A nanobody, a small single-domain antibody fragment, rests against the putative pre-16S rRNA nuclease from Planctomycetota bacterium, a protein thought to help mature ribosomal RNA. Which changes to the nanobody would improve the fit? All structures and outcomes here are computed, not measured, so read every binding effect as a model's prediction and never as an experimental finding.

Target sequence: MGKLLGLDHGDKRFGIALSDAGKVIATPRRVVEGVAALWDAIGALVEEEDIEAIVLGLPLNMDGSEGPRARKVIEFSRELEKRTGLQVYFWDERLSSFEAESALSEAGVHGHKRKSKVDMVAAQIILQGYLNDLNEEPPVTQG
Starting nanobody sequence: EVQLVESGGGVVQPGGSLRLSCVASRIGYRLKYVAWYRQTPGNQRDWLATILDSGSTVYADSVKGRFTVSRDNAKNTVYLQMNSLRPEDTALYYCRDDYYGYWGQGTLVTVSS

The predicted pose of the binder on its target:
Amino acid sequence: MGKLLGLDHGDKRFGIALSDAGKVIATPRRVVEGVAALWDAIGALVEEEDIEAIVLGLPLNMDGSEGPRARKVIEFSRELEKRTGLQVYFWDERLSSFEAESALSEAGVHGHKRKSKVDMVAAQIILQGYLNDLNEEPPVTQG
Amino acid sequence: EVQLVESGGGVVQPGGSLRLSCVASRIGYRLKYVAWYRQTPGNQRDWLATILDSGSTVYADSVKGRFTVSRDNAKNTVYLQMNSLRPEDTALYYCRDDYYGYWGQGTLVTVSS
């Protein structure tokens, strides 16, 4: 059984996080600049870390409507499936982004530090949110 | 043990319409994010459209304006309405739960000359 890879799709930067094999804890792994570097990084992780699937943040508007960015991310997810052969699952970033902003505010991180920290933690928060939900609604029952 | 089940496939003439349905086999499993794909022999599955639990939709350019995805949450069912069908739409059509990655077995659509 493999790990899950969490992915935060930015315009220029991509955040990467990994789960443990038990799919309980998400740990940040990398921030990568540029799509070519992203393909290289994901390719290496798939070979080295026994990745089973990818969890991709979905940047919806707060009312749940899709914007141009959500459409781009959904289209990107299909390229990602083609290139990696892995299934891509979505996680609604509205809750994850809210949690990231709230956690950084509680920790006293503001200004330019805040922007950098949000970029660094977003993939972890996306993946952790998915893992928390997964563990409440198990997808497979073993008899 | 969770499997999605597609239905509504069949043979239709060019320009015709079909409506496909997607349900989950497991009692109590709610569909959240559902995508439709299609596949021809020897090729990877092609994404067509996605519907979110909110009802928001995104379509591939190849089917925009011809295909409409919708959902009925009371029936826990997702639909793909296909209009103005063309011979190149002939394929095995799948739904997938983009949340946990469950697939169906597919339903065949043939657009005959």
């Amino acid at each position: 059984m493999g790990k899950l890879l969490g992915l935060d799709h930015g315009d220029k930067r991509f955040g990467i996080a990994l789960s443990d094999a038990g799919k309980v804890i998400a740990t940040p792994r990398r921030v990568v600049e540029g799509v070519a570097a992203l393909w290289d990084a994901i390719g290496a992780l798939v070979e080295e870390e026994d990745i089973e699937a990818i969890v991709l943040g979905l940047p919806l508007n707060m009312d749940g409507s899709e914007g141009p960015r959500a459409r781009k991310v959904i289209e990107f997810s299909r390229e990602l499936e083609k290139r990696t052969g892995l299934q891509v699952y979505f996680w609604d970033e509205r809750l994850s982004s809210f949690e990231a902003e709230s956690a950084l505010s509680e920790a006293g991180v503001h200004g330019h530090k805040r922007k950098s920290k949000v970029d660094m933690v977003a993939a972890q928060i996306i993946l952790q949110g998915y893992l928390n939900d997964l563990n409440e609604e198990p997808p497979v029952t073993q008899g | 043990e969770v499997q999605l089940v597609e239905s509504g496939g069949g043979v239709v003439q060019p320009g015709g319409s079909l409506r496909l349905s997607c349900v989950a086999s497991r009692i109590g499993y709610r569909l959240k994010y559902v995508a439709w794909y299609r596949q021809t022999p020897g090729n990877q599955r092609d994404w067509l459209a996605t519907i979110l639990d909110s009802g928001s939709t995104v379509y591939a350019d190849s089917v925009k304006g011809r295909f409409t995805v919708s959902r009925d949450n009371a029936k826990n069912t997702v639909y793909l309405q296909m209009n103005s069908l063309r011979p190149e739409d002939t394929a095995l059509y799948y739904c997938r739960d983009d949340y946990y990655g469950y697939w169906g077995q597919g339903t065949l659509v043939t657009v005959s000359s």

Residues are numbered sequentially along each chain, not by an antibody scheme. In the starting pose, the nanobody covers a target strand running through F90 and W91, plus the helices beside it. From CDR3, binder R96 forms a salt bridge with target E81, binder D98 pairs with target R78, and binder Y99 and Y100 reach target W91 and D133. From CDR2, binder V58 packs between target R71 and I74. From CDR1, binder Y33 lies on target F90. This design is the first incumbent, and each round starts from the incumbent of the moment.

Problem: The first round makes two mutations, V to I at position 58 and Y to L at position 99. Binder V58 packs on target R71 and I74, and binder Y99 on target W91. What does trading an aromatic ring for a leucine do here?

Solution: The pair is predicted to be beneficial, and it becomes the incumbent. I58 keeps its partners and adds target E66. L99 keeps W91, adds Y130, and its backbone hydrogen-bonds to Y130. The likely reason is better-filled hydrophobic contact, though the two mutations cannot be credited separately.

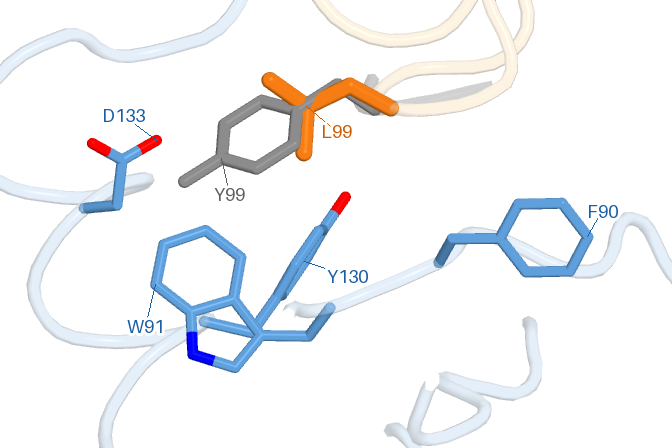
Binder mutation Y99L, with the old side chain in gray, the new one in orange, and target residues F90, W91, Y130 and D133 in blue. In every panel, a dashed line is a polar contact in that particular model; the text follows the consensus of the predictions, so the two can differ.

Problem: Now take G to E at position 101 and Y to I at position 102, both in CDR3. Binder G101 only grazes target Q87 and Y89, and Y102 has no steady target contact. Can such quiet positions matter?

Solution: They seem to: the pair is predicted to be strongly deleterious, and the incumbent stays. The model offers no trustworthy placement for the mutant, so new contacts cannot be read. One possibility is that glutamate brings bulk and charge where glycine had neither.

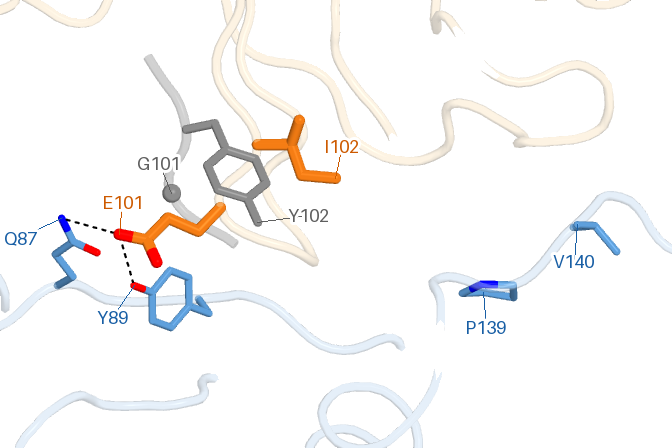
Binder mutations G101E and Y102I near target residues Q87, Y89, P139 and V140.

Problem: This round pairs Y to R at position 29 with Y to H at position 100. Binder Y29, in CDR1, has no steady contact. Binder Y100 packs on target Y130 and L134 and hydrogen-bonds to D133. Is histidine a fair substitute?

Solution: Not on this background. The modelled interaction gets weaker, and the incumbent is kept. R29 gains packing on target P138, and H100 still hydrogen-bonds to D133 but no longer packs on Y130 or L134. That lost packing by a smaller ring may be the cost.

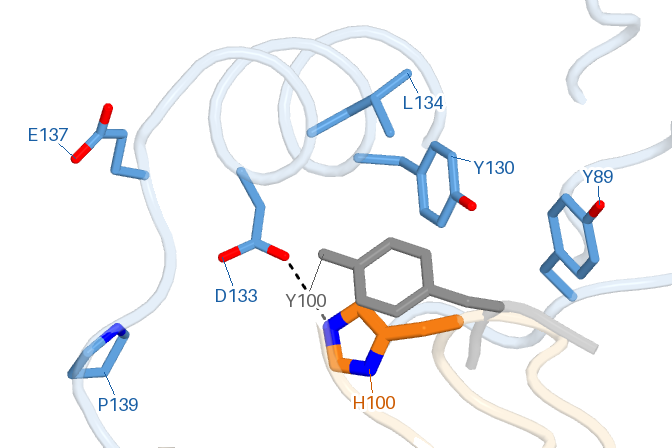
Binder mutation Y100H near target residues Y89, Y130, D133, L134, E137 and P139.

Problem: Three mutations arrive together: Y to Q at position 33, D to S at position 53, and S to A at position 56. Binder Y33 packs on target F90, D53 touches nothing steadily, and S56 packs on target S65 and E66 and hydrogen-bonds to the backbone of E66. What happens when all three change?

Solution: The modelled interaction gets stronger, and the trio joins the incumbent. The binder shifts. Q33 hydrogen-bonds to the backbone of target F90, S53 packs on W91 and hydrogen-bonds to D133, and A56 does little. Binder K32 now forms salt bridges with target D133 and E136, and L52 packs on F90, while some older contacts from W47, I58 and D98 disappear. Removing the negative charge at position 53 probably eases the approach to acidic D133, but no single mutation is isolated.

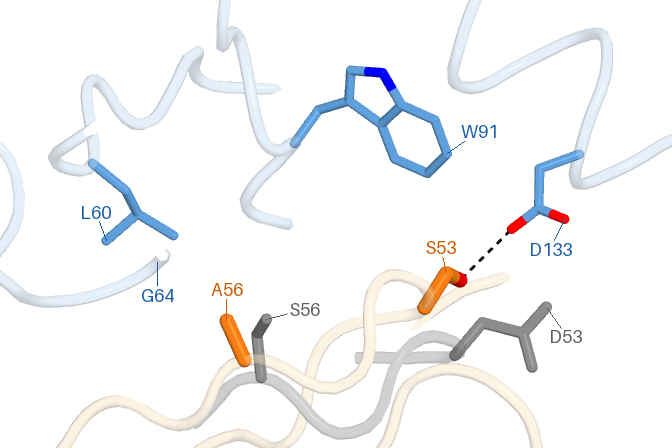
Binder mutations S56A and D53S near target residues L60, G64, W91 and D133, with the old binder laid onto the new pose.

Problem: Consider R to K at position 26, D to L at position 97 and G to A at position 101. Binder R26 packs on target V140, while D97 and G101 each brush Y89. How sensitive is this edge?

Solution: The trio is predicted to be neutral, so the incumbent does not change. K26 and A101 have no steady contact, and L97 merely brushes target Q87. Elsewhere, binder D98 gains a hydrogen bond to Y130, while K32 loses its salt bridge with D133 and Y37 its hydrogen bond to E81. Gains and losses may simply offset each other.

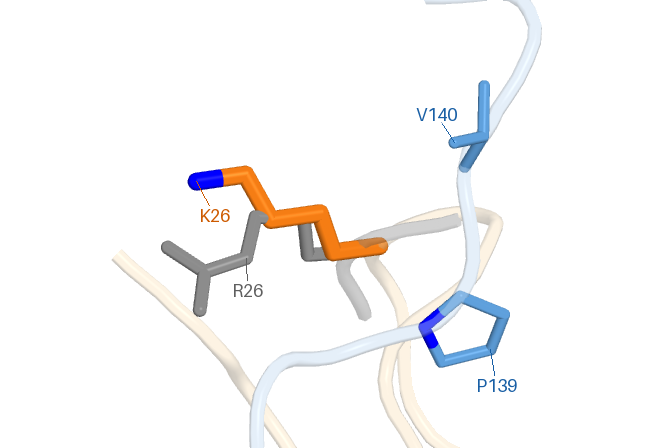
Binder mutation R26K near target residues P139 and V140.

Problem: Next come R to F at position 26 and S to R at position 53. Binder R26 packs on target V140; S53 packs on W91 and hydrogen-bonds to D133. With an acid so near, should arginine be welcome?

Solution: The prediction says otherwise: the pair is strongly deleterious, and the incumbent holds. F26 still packs on V140, and R53 does form a salt bridge with D133. Yet K32 loses its salt bridge with E136, Q33 its hydrogen bond to the backbone of F90, and Y37 its bond to E81. Arginine's size may disturb more than its charge repays.

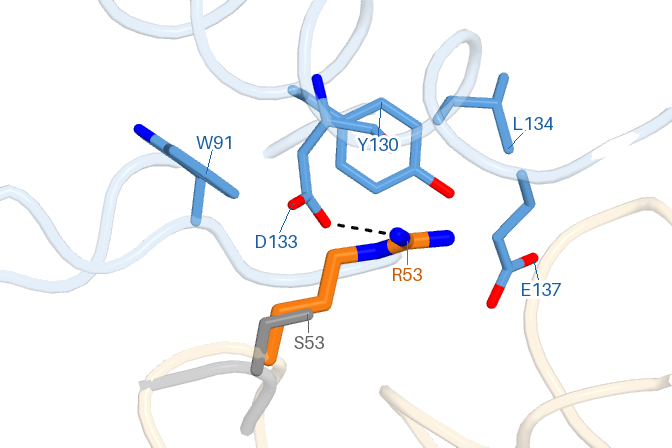
Binder mutation S53R near target residues W91, Y130, D133, L134 and E137.

Problem: In CDR2, L becomes F at position 52 and G becomes D at position 55. Binder L52 packs on target F90; G55 has no steady contact. Does a larger ring on an aromatic neighbour help?

Solution: The pair is predicted to be deleterious, and it is set aside. F52 reaches target L58, F90, W91 and D92, while D55 touches nothing. In exchange, binder S53 loses W91 and D133, and S54 loses its hydrogen bond to D92. The bulkier F52 may crowd its polar neighbours.

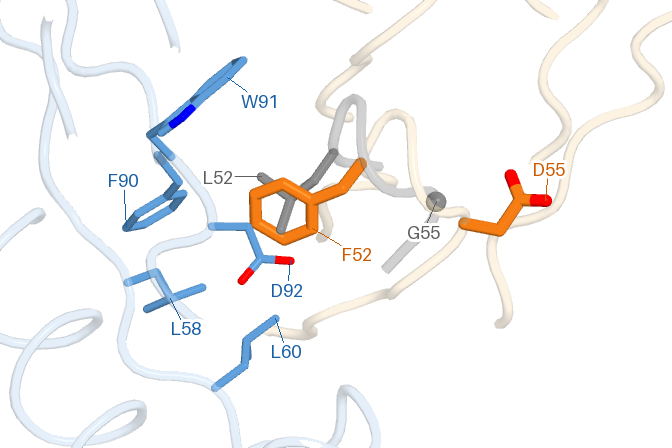
Binder mutations L52F and G55D near target residues L58, L60, F90, W91 and D92.

Problem: What if Y becomes F at position 29 while I returns to V at position 58? Binder Y29 has no steady contact, and I58 packs on target L58, E66, I74 and F90.

Solution: The modelled interaction gets weaker, and the incumbent remains. F29 still touches nothing, and V58 keeps all four partners. Binder K32, however, loses both salt bridges, to D133 and E136. Valine's smaller side chain probably fills the site less well, but this round cannot separate it from F29.

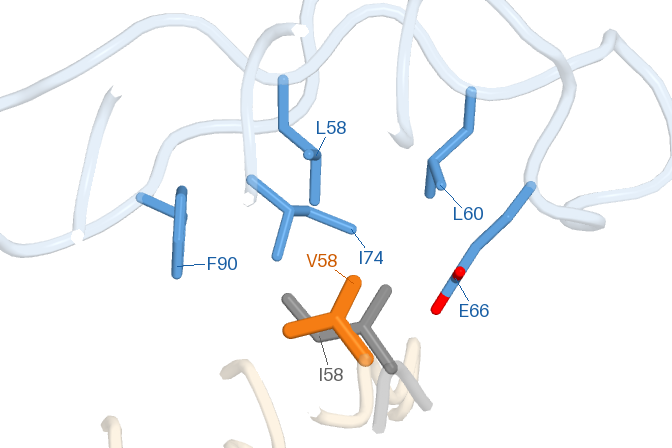
Binder mutation I58V near target residues L58, L60, E66, I74 and F90.

Problem: This round changes K to N at position 32, S to Y at position 53 and R to N at position 96. Binder K32 forms salt bridges with target D133 and E136, S53 hydrogen-bonds to D133, and R96 pairs with E81 and also holds Q87 and the backbone of V88. Can neutral asparagines stand in for the charges?

Solution: The trio is predicted to be strongly deleterious and is not kept. The model cannot place the mutant reliably. Both asparagines give up positive charge that faced target acids, which is a plausible cause, though Y53 may contribute.

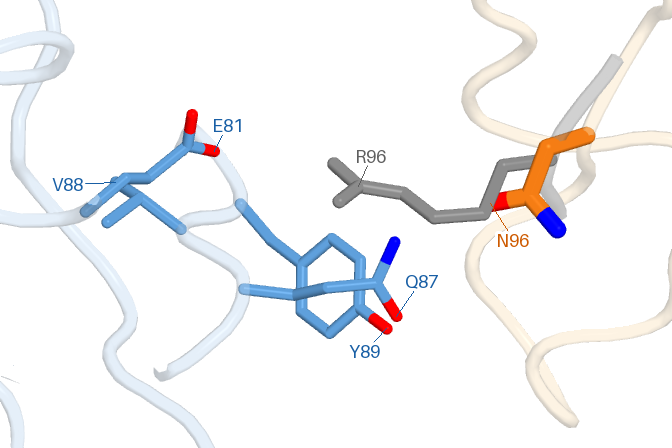
Binder mutation R96N near target residues E81, Q87, V88 and Y89.

Problem: Here are I to L at position 58, D to N at position 98 and G to L at position 101. Binder I58 packs on target L58, E66, I74 and F90; D98 packs on Y89 and its backbone hydrogen-bonds to Y130; G101 grazes Y89. How much can such close relatives change?

Solution: A great deal, by this prediction: the interaction becomes far weaker, and the incumbent survives. L58 keeps its partners, N98 still packs on Y89 and hydrogen-bonds to Y130, and L101 touches nothing steadily. Binder Y37 loses E81, and Y59 loses E66. These contacts do not fully explain so large a drop.

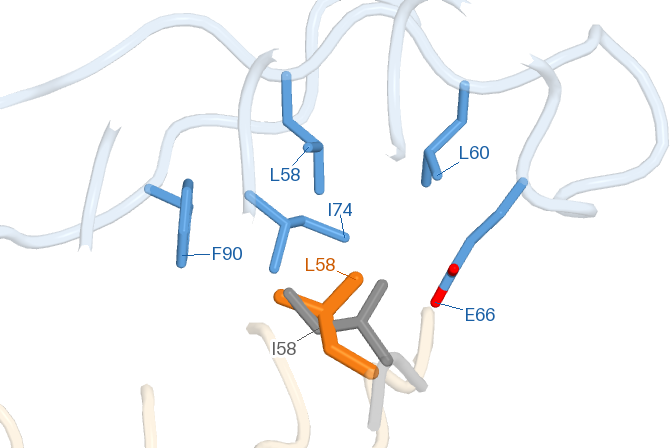
Binder mutation I58L near target residues L58, L60, E66, I74 and F90.

Problem: Try S to D at position 53 with Y to M at position 59. Binder S53 packs on target W91 and hydrogen-bonds to D133, and the backbone of Y59 hydrogen-bonds to E66. What does an acid do at position 53?

Solution: The pair is predicted to be strongly deleterious, so nothing carries forward. No dependable pose emerges. Like-charge repulsion between D53 and target D133 is a reasonable inference, with M59 an unresolved partner.

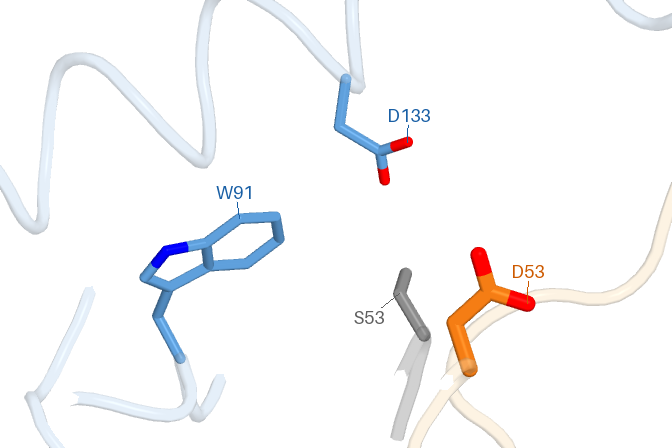
Binder mutation S53D near target residues W91 and D133.

Problem: Three hydrophobic mutations follow: L to V at position 52, L to I at position 99 and Y to L at position 100. Binder L52 packs on target F90, L99 on Y130 and L134, and Y100 on L134 and P139. Is any greasy side chain good enough?

Solution: The modelled interaction gets weaker, and the incumbent stands. I99 keeps its contacts, including the backbone hydrogen bond to Y130. V52 and L100, though, make only glancing contact with the target. Lost hydrophobic packing at those two positions is the likely cause.

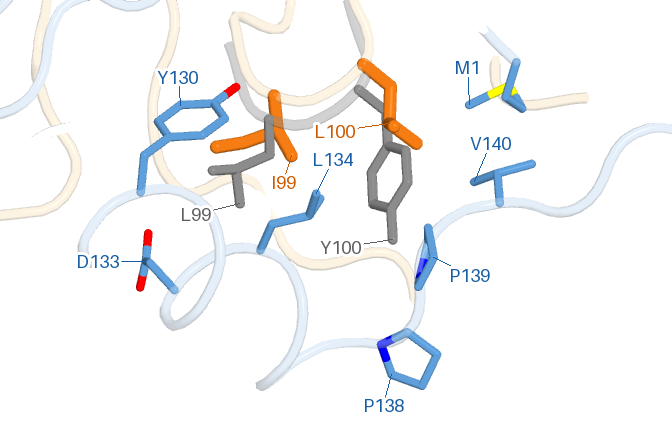
Binder mutations L99I and Y100L near target residues M1, Y130, D133, L134, P138, P139 and V140.

Problem: Positions 32 and 96 return, as K to I and R to V. As before, binder K32 faces target D133 and E136, and R96 faces E81, Q87 and V88. Could hydrophobic side chains hold this ground?

Solution: The prediction is strongly deleterious, and the incumbent stays put. I32 merely skims target E137, and V96 has no steady contact. Neither side chain can form a salt bridge with the target's acids, which probably explains much of the loss, though how it divides between the two stays unknown.

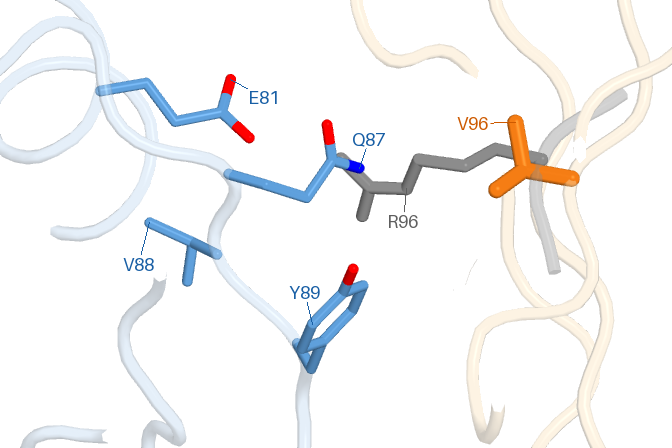
Binder mutation R96V near target residues E81, Q87, V88 and Y89.

Problem: Now G becomes S at position 28 and D becomes S at position 98. Binder G28 has no steady contact; D98 packs on target Y89, and its backbone hydrogen-bonds to Y130. Will a smaller polar residue do?

Solution: This pair is predicted to be deleterious and is dropped. S28 only skims target V140, and S98 stays on Y89, where its backbone now hydrogen-bonds. The binder shifts, and K32 loses its salt bridges with D133 and E136. Those lost charge pairs may account for the decline.

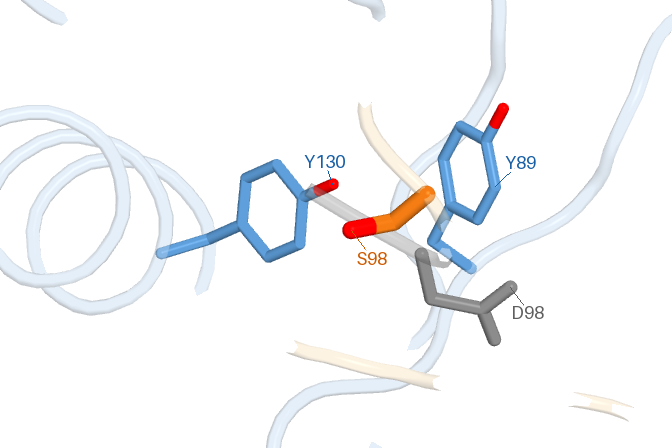
Binder mutation D98S near target residues Y89 and Y130.

Problem: An earlier pair comes back on the present incumbent: Y to R at position 29 and Y to H at position 100. Binder Y29 has no steady contact, and Y100 now packs on target L134 and P139, without its former hydrogen bond to D133. Does background change the answer?

Solution: It does. The pair is now predicted to be beneficial, and both mutations enter the incumbent. R29 still has no steady contact, and H100 keeps only L134. The listed contacts do not explain the gain; perhaps histidine has less to lose here now that the D133 bond is already gone.

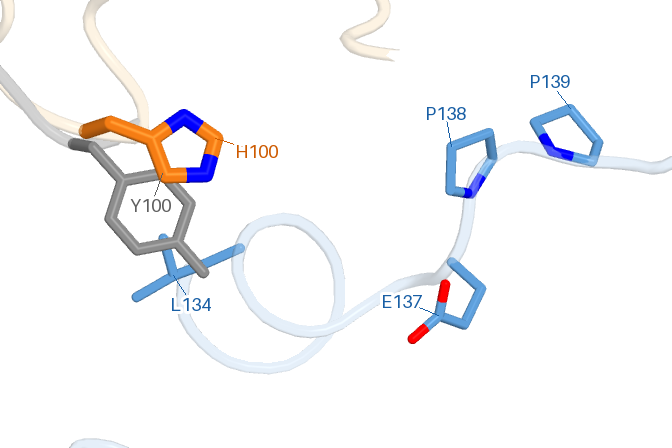
Binder mutation Y100H near target residues L134, E137, P138 and P139.

Problem: In CDR3, D becomes I at position 98 and G becomes D at position 101. Binder D98 packs on target Y89 and its backbone hydrogen-bonds to Y130; G101 grazes Q87 and Y89. What if the acid effectively moves along the loop?

Solution: The modelled interaction gets much weaker, and the incumbent is retained. I98 still packs on Y89 but loses the bond to Y130, and D101 finds no steady contact. Binder K32, Q33 and Y37 also lose hydrogen bonds, to D133, F90 and E81. The loss of so many polar contacts probably matters.

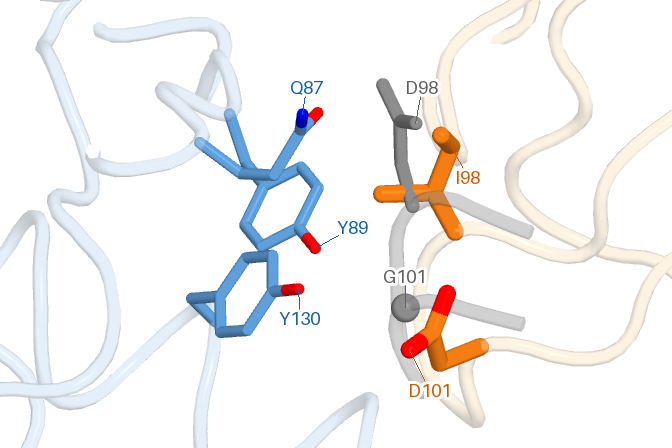
Binder mutations D98I and G101D near target residues Q87, Y89 and Y130.

Problem: Finally for CDR2, take S to T at position 54, A to V at position 56 and Y to G at position 59. Binder S54 hydrogen-bonds to target D92, while A56 and Y59 make only light contact. Is there room for more here?

Solution: The trio is predicted to be deleterious, and the incumbent is unchanged. V56 packs on target L60, but T54 and G59 touch nothing steadily. The binder shifts, I58 loses L58 and E66, and R96 loses the backbone of V88. One new hydrophobic contact probably does not repay those losses.

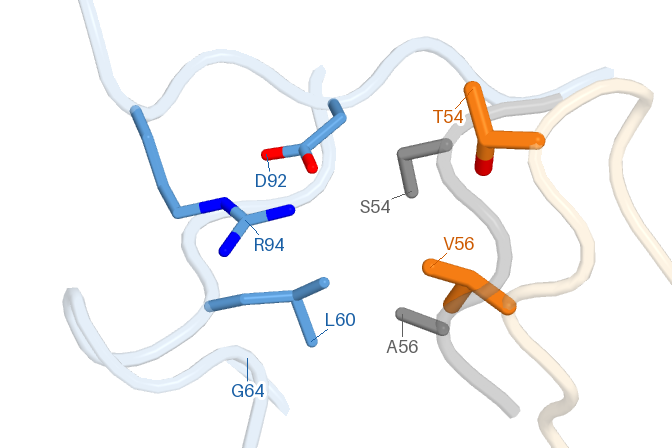
Binder mutations A56V and S54T near target residues L60, G64, D92 and R94.

The overall best is therefore the incumbent carrying Y29R, Y33Q, D53S, S56A, V58I, Y99L and Y100H. It is predicted to bind far better than the starting design, and its modelled interface is confident.

Final nanobody sequence: EVQLVESGGGVVQPGGSLRLSCVASRIGRRLKQVAWYRQTPGNQRDWLATILSSGATIYADSVKGRFTVSRDNAKNTVYLQMNSLRPEDTALYYCRDDLHGYWGQGTLVTVSS

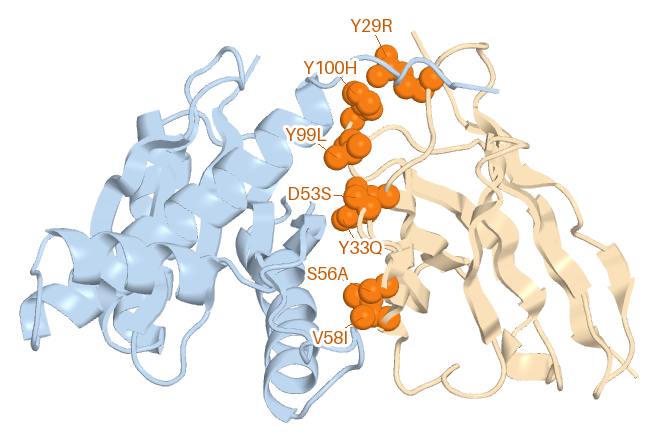
The whole final complex, target in pale blue and binder in pale orange, with side chains that differ from the start shown as orange spheres.

What does this target want from a binder? The predictions favor a hydrophobic core ringed by well-placed polar groups. At position 58, isoleucine suits the pocket of target L58, E66, I74 and F90; valine and leucine both appeared in weaker combinations. Leucine is favored at position 52 against F90, and at position 99 against Y130 and L134.

Around that core, the predictions favor positive charge at positions 32 and 96, facing target D133, E136 and E81, although those two were only ever replaced together. They also favor glutamine at 33, which reaches the backbone of F90, and small, polar serine at 53 beside D133. Aspartate is favored at 98, where asparagine, serine and isoleucine all came with losses. Histidine at 100 depends on its background, as does its constant partner, arginine at 29.

What is best avoided? New acids at 53, 55 and 101 all featured in losing rounds, as did bulky residues at 53 and larger side chains at 101. Most mutations travelled in company, so these are leanings rather than rules. The broadest lesson is that a new contact, even a salt bridge, is predicted to help only when its neighbours keep theirs.